# Fitting a minibinder to the charged loops of CutC

The site on this CutC family protein (PF03932) from Gemmatimonadaceae posed a problem of mixed charge. Arginines and aspartates lay close together, sometimes almost adjacent, around loops with only small nonpolar patches. A binder had to accommodate both charges while finding something to pack against.

Target sequence, possibly a single domain: MTAPSPTTSTRRVLVEACCDSVPTATAAVGFGADRIELCGPGDGGTTPSLGLMTRCRDAVRVPIHVMVRPHTHSFVYDEDDITVMVRDIEAARAAGMDGIVVGPLRADGHIQREQLQALVSAAGPMRVAFHRAFDRTPDATDALATLLEAGVGLVLTAGHAPTALAGAATLRSLRALAGDRLVILAGGGVRGDNVQDIVADTGVAEVHARSTDPTIVRDVVLALEGA

Starting binder, 79 residues: RLTEEELELIRELHRAMQRRKRAGGDDGDPAFRRRLRRLRERVMQIFWDHPFAFPDDVMDRFERAEDEEEAEEFLRRLQ

This is the structural model for those sequences.
């Protein structure tokens, strides 16, 4: 039996939950999350430990994308940072993670192309997502082109705005430009009280919500199902 | 530097988020949902306009504050 095609399982928007613990990941999936973005506990969403990766792999059945982010003070990485990130990507692959989430920038805010290419190469068969560092780049269209050239499959973005709702026009434009080559994952303030409007305004097929309170993900799923 | 008006908006949002948390999620009150949504948008804009923090990370830490004392301590650190 082959994996279901998108057309057999998708009459609805995919919900990714950002989680930093096994209980929150389990709760988010129980509420209907379709994918987990797994971060380490505490401030800022750094790389989770190998123990957290493997335990979440055992605990949930949905795809897991792992944050690869060695520190939170910036998105600008030196040679040691990249070495740490590459080793963490290798560990994530060995742990059975489905993808990685990265966001290397230059000091001027443009995507650091060489670093991105090295991280994509290290990911091997895993999917590569680019996180909201994208929203700090000087030009959304130029940044999107850079991600396409690098073979990134997914970008988490609020449309260069504080929230996905505020950035909806840009999200709509990015989705049109990316087509089926790269998934625009709408994030930034996504909640049950706005997700229907976000989807209607942007046409995105995937949304991202934080699961620090798993009822946030529950409310998002319910809003998309009960529409 | 946050203005007194901005600080009061952030405090108002925290109180609204605590109400939602105590109710176990959205409680079905459309007026409350609209108010919370509006407050969140305004506060996310405030966090966005400050160059030191990514708004989602700041909002996440703010949401974890369990009472007004923790929320006020967080606001002092932002400034």
């Amino acid at each position: 039996m082959t994996a279901p095609s998108p057309t057999t399982s998708t009459r609805r928007v995919l919900v990714e939950a950002c989680c930093d613990s096994v209980p929150t990941a389990t709760a988010a999936v129980g509420f209907g999350a379709d994918r987990i973005e797994l971060c380490g506990p505490g401030d800022g969403g750094t790389t989770p430990s190998l123990g957290l990766m493997t335990r979440c792999r055992d605990a949930v059945r949905v795809p897991i994308h792992v944050m690869v982010r060695p520190h939170t003070h910036s998105f600008v990485y030196d040679e040691d940072d990249i070495t740490v990130m590459v080793r963490d990507i290798e560990a994530a692959r060995a742990a059975g993670m489905d993808g990685i989430v990265v966001g290397p920038l230059r000091a001027d805010g443009h995507i650091q192309r060489e670093q991105l290419q090295a991280l994509v190469s290290a990911a091997g068969p895993m999917r590569v997502a680019f996180h909201r560092a994208f929203d700090r780049t000087p030009d959304a269209t130029d940044a999107l082109a850079t991600l396409l050239e690098a073979g990134v499959g997914l970008v988490l973005t609020a449309g260069h705005a504080p929230t996905a709702l505020a950035g909806a026009a840009t999200l709509r434009s990015l989705r049109a430009l990316a087509g089926d080559r790269l998934v625009i994952l709408a994030g930034g303030g996504v909640r049950g009280d706005n997700v229907q409007d976000i989807v209607a305004d942007t046409g995105v097929a995937e949304v991202h919500a934080r699961s620090t309170d798993p009822t946030i993900v529950r409310d998002v799923v319910l809003a998309l199902e009960g529409a | 530097r946050l203005t007194e008006e901005e600080l009061e908006l952030i405090r108002e949002l925290h109180r609204a988020m605590q109400r939602r948390k105590r109710a176990g999620g959205d409680d079905g009150d459309p007026a409350f949902r609209r108010r919370l949504r509006r407050l969140r948008e305004r506060v996310m804009q405030i966090f966005w306009d400050h160059p030191f923090a990514f708004p989602d990370d700041v909002m996440d830490r703010f949401e974890r504050a369990e009472d007004e004392e923790e929320a006020e301590e967080f606001l002092r650190r932002l400034q």

Every structure and binding outcome here was computed, and none was measured. A script chose the mutations, making each design from the best one so far, its parent.

## The central loop and its flanking helices

The first design combined P51A, in the loop between binder helices 2 and 3, with R61K in helix 3. P51 had no steady contact, while R61 formed a salt bridge with target D43. Predicted binding improved, and this became the parent. Neither new residue held a steady contact, and binder F54 moved from target R136 to R69. These changes did not explain the gain.

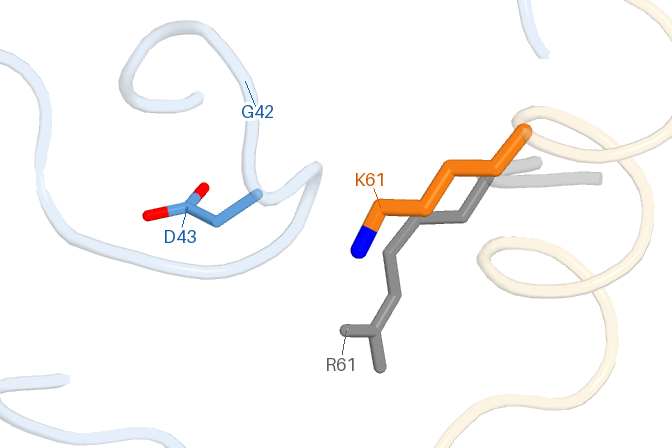
R61K near target G42 and D43, with the old side chain gray, the new one orange and target residues blue. These views use one predicted model apiece and draw its polar contacts as dashes; the description keeps to bonds found in a majority of the models.

R33Q and R37F both lay in helix 2. R33 grazed target D193, whereas R37 hydrogen-bonded to the D193 backbone, packed against D193 and N194, and paired with D197. With these mutations, the modelled binder held less tightly. Q33 made no steady contact, and F37 lay against target L165, displacing binder E41 there. A nonpolar ring probably could not replace arginine in such an acidic patch.

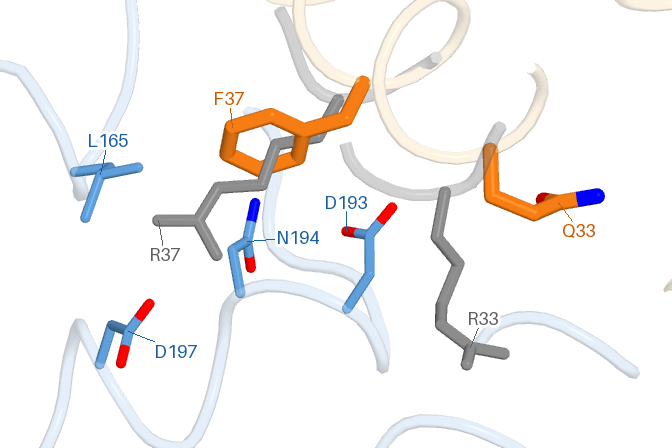
R37F and R33Q with target L165, D193, N194 and D197.

Next came the loop mutations A53L and A65V. The backbone of A53 hydrogen-bonded to target R136, and A65 had no steady partner. Predicted binding stayed about level, and the parent was kept. L53 traded the hydrogen bond for packing on target H73, S74 and F75, perhaps an even exchange, while V65 remained free.

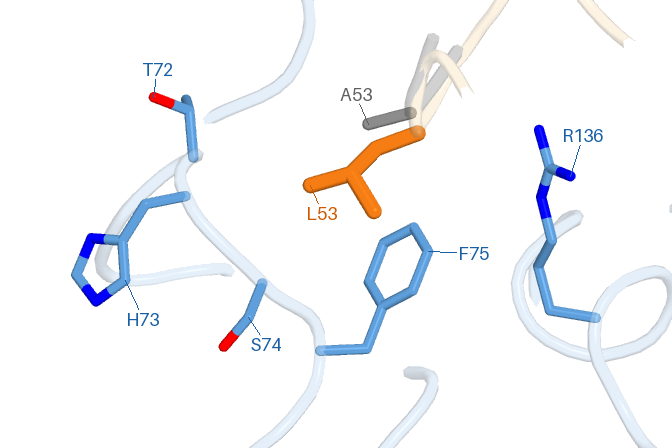
A53L with target T72, H73, S74, F75 and R136.

E41Y and M44V altered the middle of helix 2. E41 hydrogen-bonded to target T163 and packed against T163 and L165, while M44 rested on P162 and T163. By the model's reckoning, this was a far weaker binder, and it could not be placed with confidence. Tyrosine may have been too bulky, or valine too short and unfavorable in a helix.

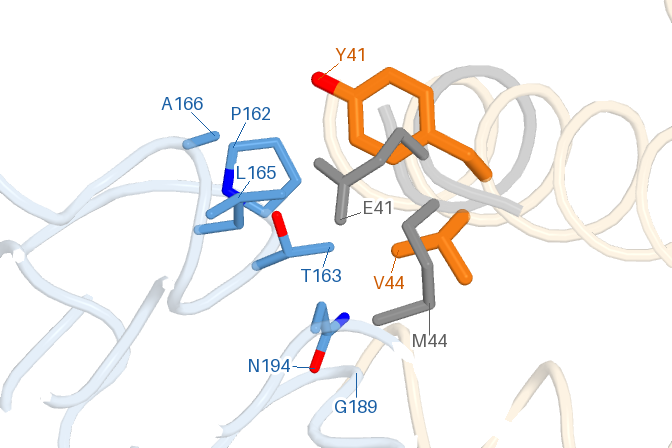
E41Y and M44V with target P162, T163, L165, A166, G189 and N194.

M17R changed a helix 1 residue with no steady contact, and F52E a loop residue that only brushed target R136. Against the parent, the variant was a stronger predicted binder, and both mutations were carried forward. R17 stayed free, but E52 made a backbone hydrogen bond to R136. Binder F54 returned from target R69 to R136 and P55 settled on target P162, although binder R20 lost target D219 and W48 lost D135. A better seated loop was a plausible cause, but neither mutation was tried alone.

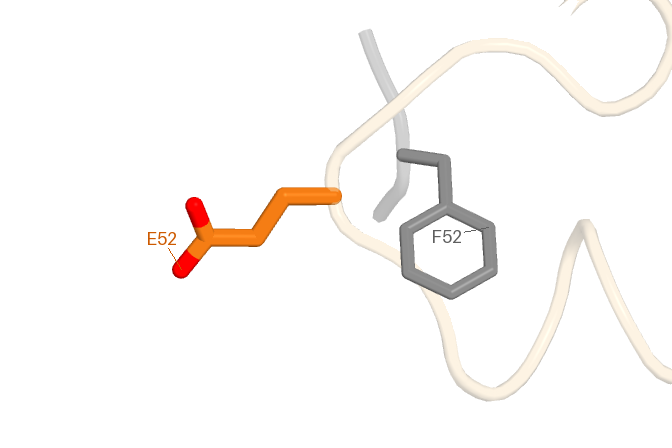
Close-up of F52E, with no target residue near enough to draw.

## Helix 2 and the loop beyond it

R37Y and E41L replaced the arginine at target D193, N194 and D197 and the glutamate at T163 and L165. Predicted binding suffered badly, and no reliable pose emerged. Both designs lacking E41 had now lost their pose, suggesting that its hydrogen bond helped position the helix, though each carried another mutation.

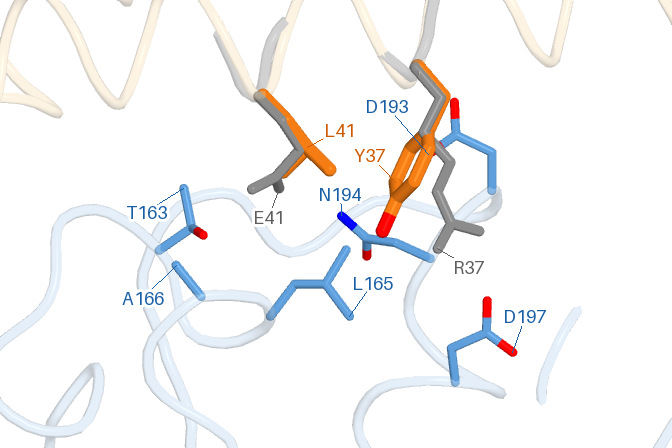
R37Y and E41L, laid onto the parent's pose, with target T163, L165, A166, D193, N194 and D197.

R38E and R42A removed helix 2 arginines that had no steady contact with the target. The modelled binder held about as tightly, and the parent stayed. The new residues were also free, which probably explained the tolerance, even though binder D60 let go of target T212.

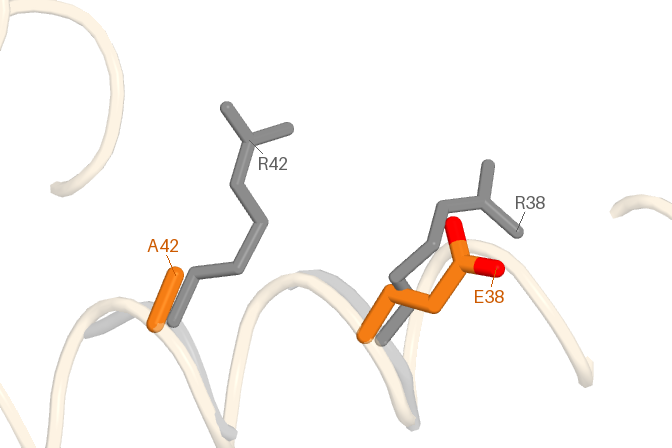
Close-up of R38E and R42A, with no target residue near enough to draw.

A53L was then paired with M59L in helix 3. In this parent, A53 only skimmed target R136, as M59 did R191. Predicted binding dropped. L53 packed on target F75, and L59 still just reached R191. Binder W48 gained target D135 and R136, but F54 left R136 for R69, P55 left P162, and D60 stopped packing on T212. The leucine at 53 may have unseated the loop.

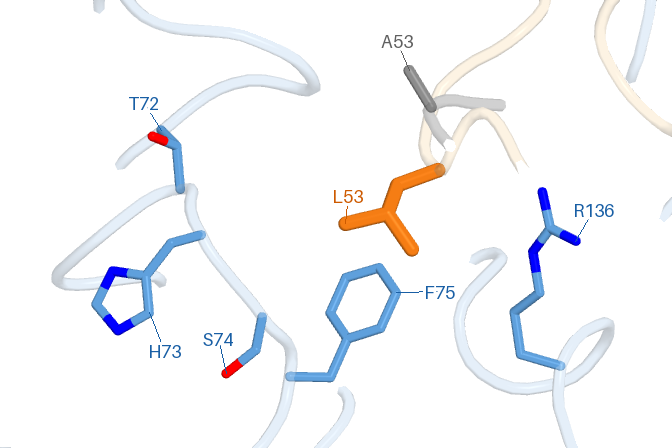
A53L with target T72, H73, S74, F75 and R136.

R37K and R40H kept basic or polar side chains on helix 2. R37 engaged target D193, N194 and D197, while R40 paired with D193 and lay against R191 despite their like charges. The model rated this a far weaker binder. K37 kept only the D197 salt bridge, H40 packed on target G189, and binder F54 and P55 again lost R136 and P162. Arginine's reach and broad hydrogen-bonding group seemed to matter beyond its charge.

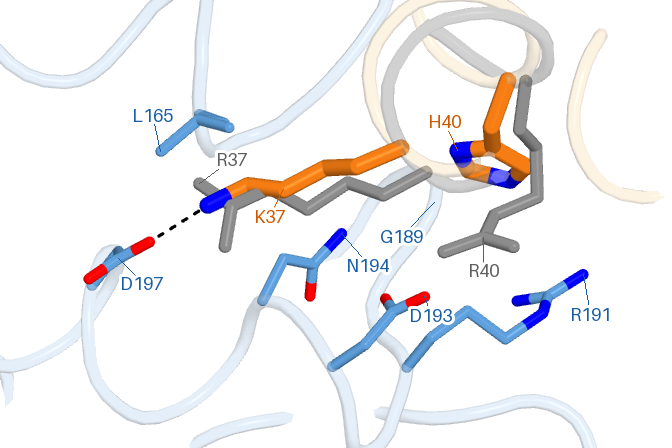
R37K and R40H with target L165, G189, R191, D193, N194 and D197.

R42A and A53L changed a free arginine and the alanine bordering target R136. The variant was a weaker predicted binder than its parent. A42 remained free. The backbones of binder L53 and A51 hydrogen-bonded to R136, but E52 and F54 lost that residue and P55 lost target P162. Since R42A had been tolerated alongside R38E, the leucine was the likelier cause.

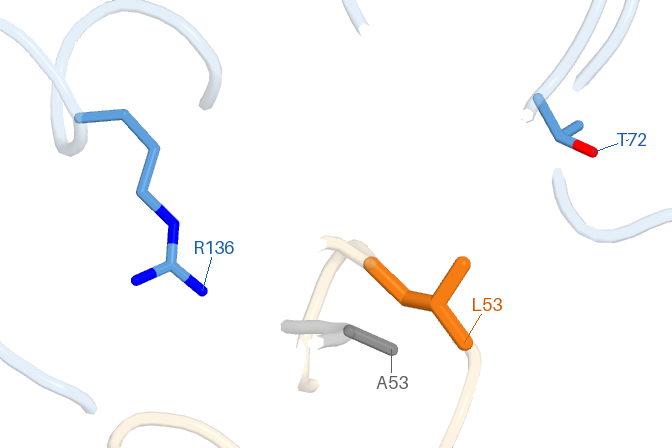
A53L with target T72 and R136.

## The loops and helix 1

Another design joined A53L, at the edge of target R136, with D67S, at a loop position without steady contacts. Predicted binding suffered. L53 merely grazed R136 and S67 stayed free, while binder F54, P55 and D56 lost their packing on target R136, P162 and G188, respectively. The damage again appeared to fall on the residues just after position 53.

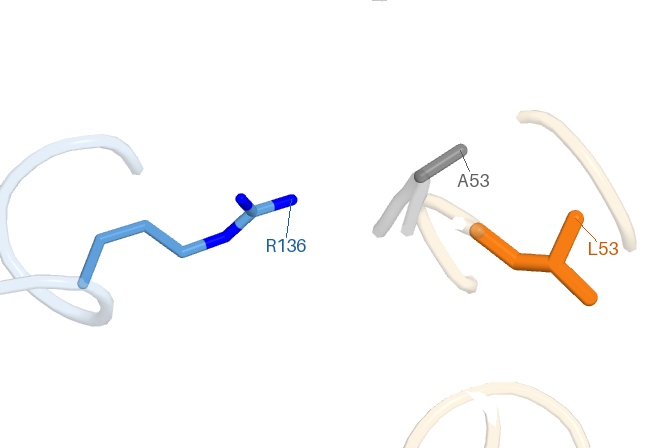
A53L with target R136.

G28A, in the loop after helix 1, and R38E both changed residues with no lasting target contact. The binder was predicted to hold about as tightly, and the parent was retained. Neither replacement found a partner, as expected for positions outside the interface.

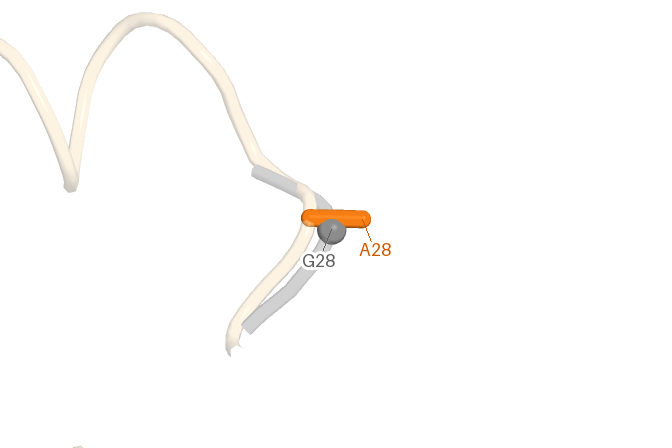
Close-up of G28A, with no target residue near enough to draw.

R20V removed a helix 1 arginine that was free in this parent, and A53L again replaced the alanine near target R136. Computed binding dropped. V20 stayed free, and L53 only brushed target H73, F75 and R136. Binder M44 and W48 gained some packing, but F54 lost target R132 and R136, and P55 lost P162. Every A53L design on this parent had lost the F54–R136 and P55–P162 contacts. The earlier parent had neither to lose, which might explain its tolerance.

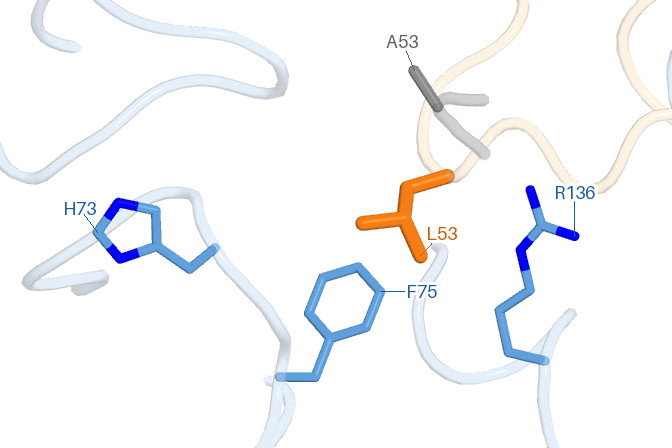
A53L with target H73, F75 and R136.

## Helix 3 and its neighbors

Q45L changed a helix 2 residue packed on target P162, and M59E one that just reached R191. By the model's reckoning, binding was far weaker. Yet L45 kept P162, E59 formed a salt bridge with R191, and binder R20 regained target D219. The contacts did not account for the loss, although another acid among binder D56, D60 and E63 may have crowded like charges.

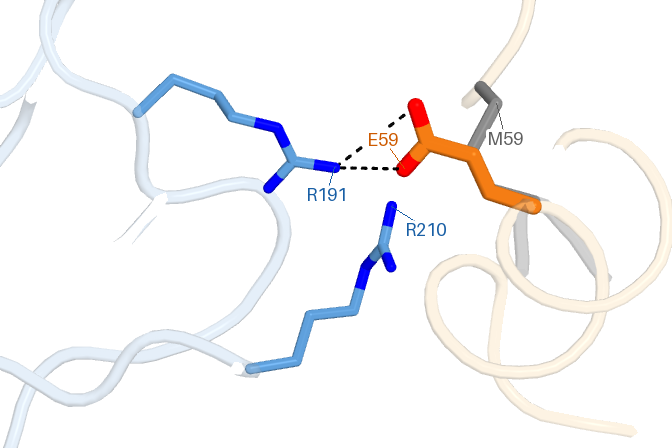
M59E with target R191 and R210.

D57K and E63S removed acids from helix 3. D57 paired with target R210 and hydrogen-bonded to the backbone of target G44, while E63 paired with R191. The variant was a far weaker predicted binder than its parent. Neither new residue held a contact, and the pose shifted, bringing binder R20 to target D213, T215 and D219 while E52, P55 and D56 lost contacts. Losing the salt bridges and placing lysine near R210 probably dislodged the helix.

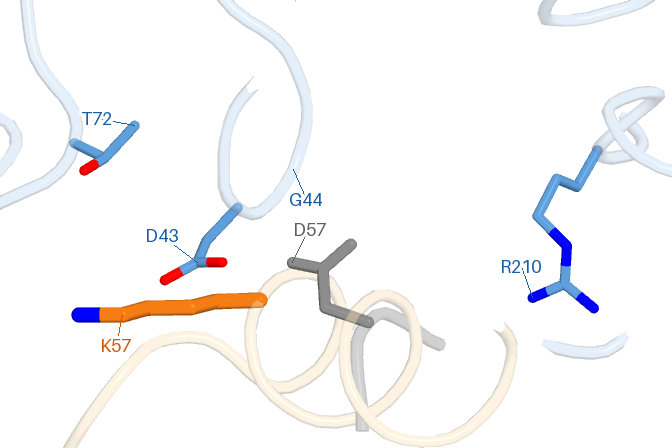
D57K with target D43, G44, T72 and R210.

E52W and D60E altered the loop residue whose backbone bonded to target R136 and the aspartate that paired with R210 and hydrogen-bonded to T212. Predicted binding suffered. Both replacements kept those interactions, so the contacts offered no explanation. An exposed tryptophan or a strained fit of the longer acid were possibilities.

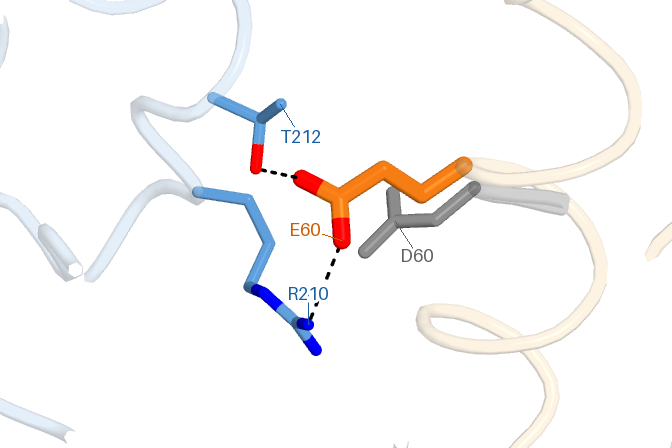
D60E with target R210 and T212.

F54G and D56M changed the junction of the loop and helix 3. F54 packed on target F75, R132 and R136, while D56 paired with R132, lay against G188 and R210, and hydrogen-bonded to the G189 backbone. The modelled binder held less tightly. G54 hardly reached R136, and M56 kept only packing on R132. The pose shifted, drawing binder R20 and G24 toward target R218, while D57 lost its R210 salt bridge and D60 its T212 hydrogen bond. The ring and the acid had probably helped hold this end in place.

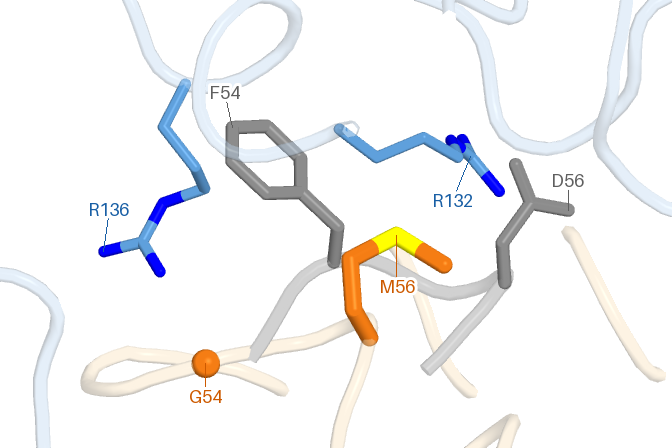
D56M and F54G with target R132 and R136, the parent laid onto the new pose.

## The whole interface

The best design carried M17R, P51A, F52E and R61K, and was predicted to bind better than the start. Its interface was modelled with confidence and included a salt bridge from binder K61 to target D43, which had not been steady when that lysine was introduced.

Final binder: RLTEEELELIRELHRARQRRKRAGGDDGDPAFRRRLRRLRERVMQIFWDHAEAFPDDVMDKFERAEDEEEAEEFLRRLQ

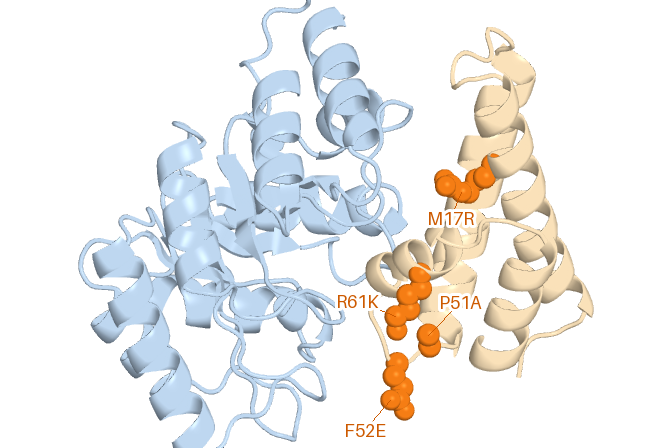
The final complex, with the target pale blue, the binder pale orange and side chains that differ from the start as orange spheres.

The predictions favored a binder that matched charge patch by patch, although paired mutations left individual contributions uncertain. On helix 2, that meant arginines at 37 and 40 for target D193 and D197, glutamate at 41 for T163, and M44, Q45 and W48 covering target H160 to T163. In and just after the loop, they favored glutamate at 52, a small residue at 53, an aromatic ring at 54 against target F75, R132 and R136, and P55 on target P162. On helix 3, they favored aspartates at 56, 57 and 60 and glutamate at 63, facing target R132, R210 and R191, with lysine at 61 near D43.

Binder positions 28, 38, 42 and 65 appeared tolerant. The predictions argued against aromatic or shorter replacements for the interface arginines, hydrophobic residues at 41, leucine at 53 in the final loop, and removing the helix 3 acids or adding one at 59. A new contact alone was no guarantee of better predicted binding.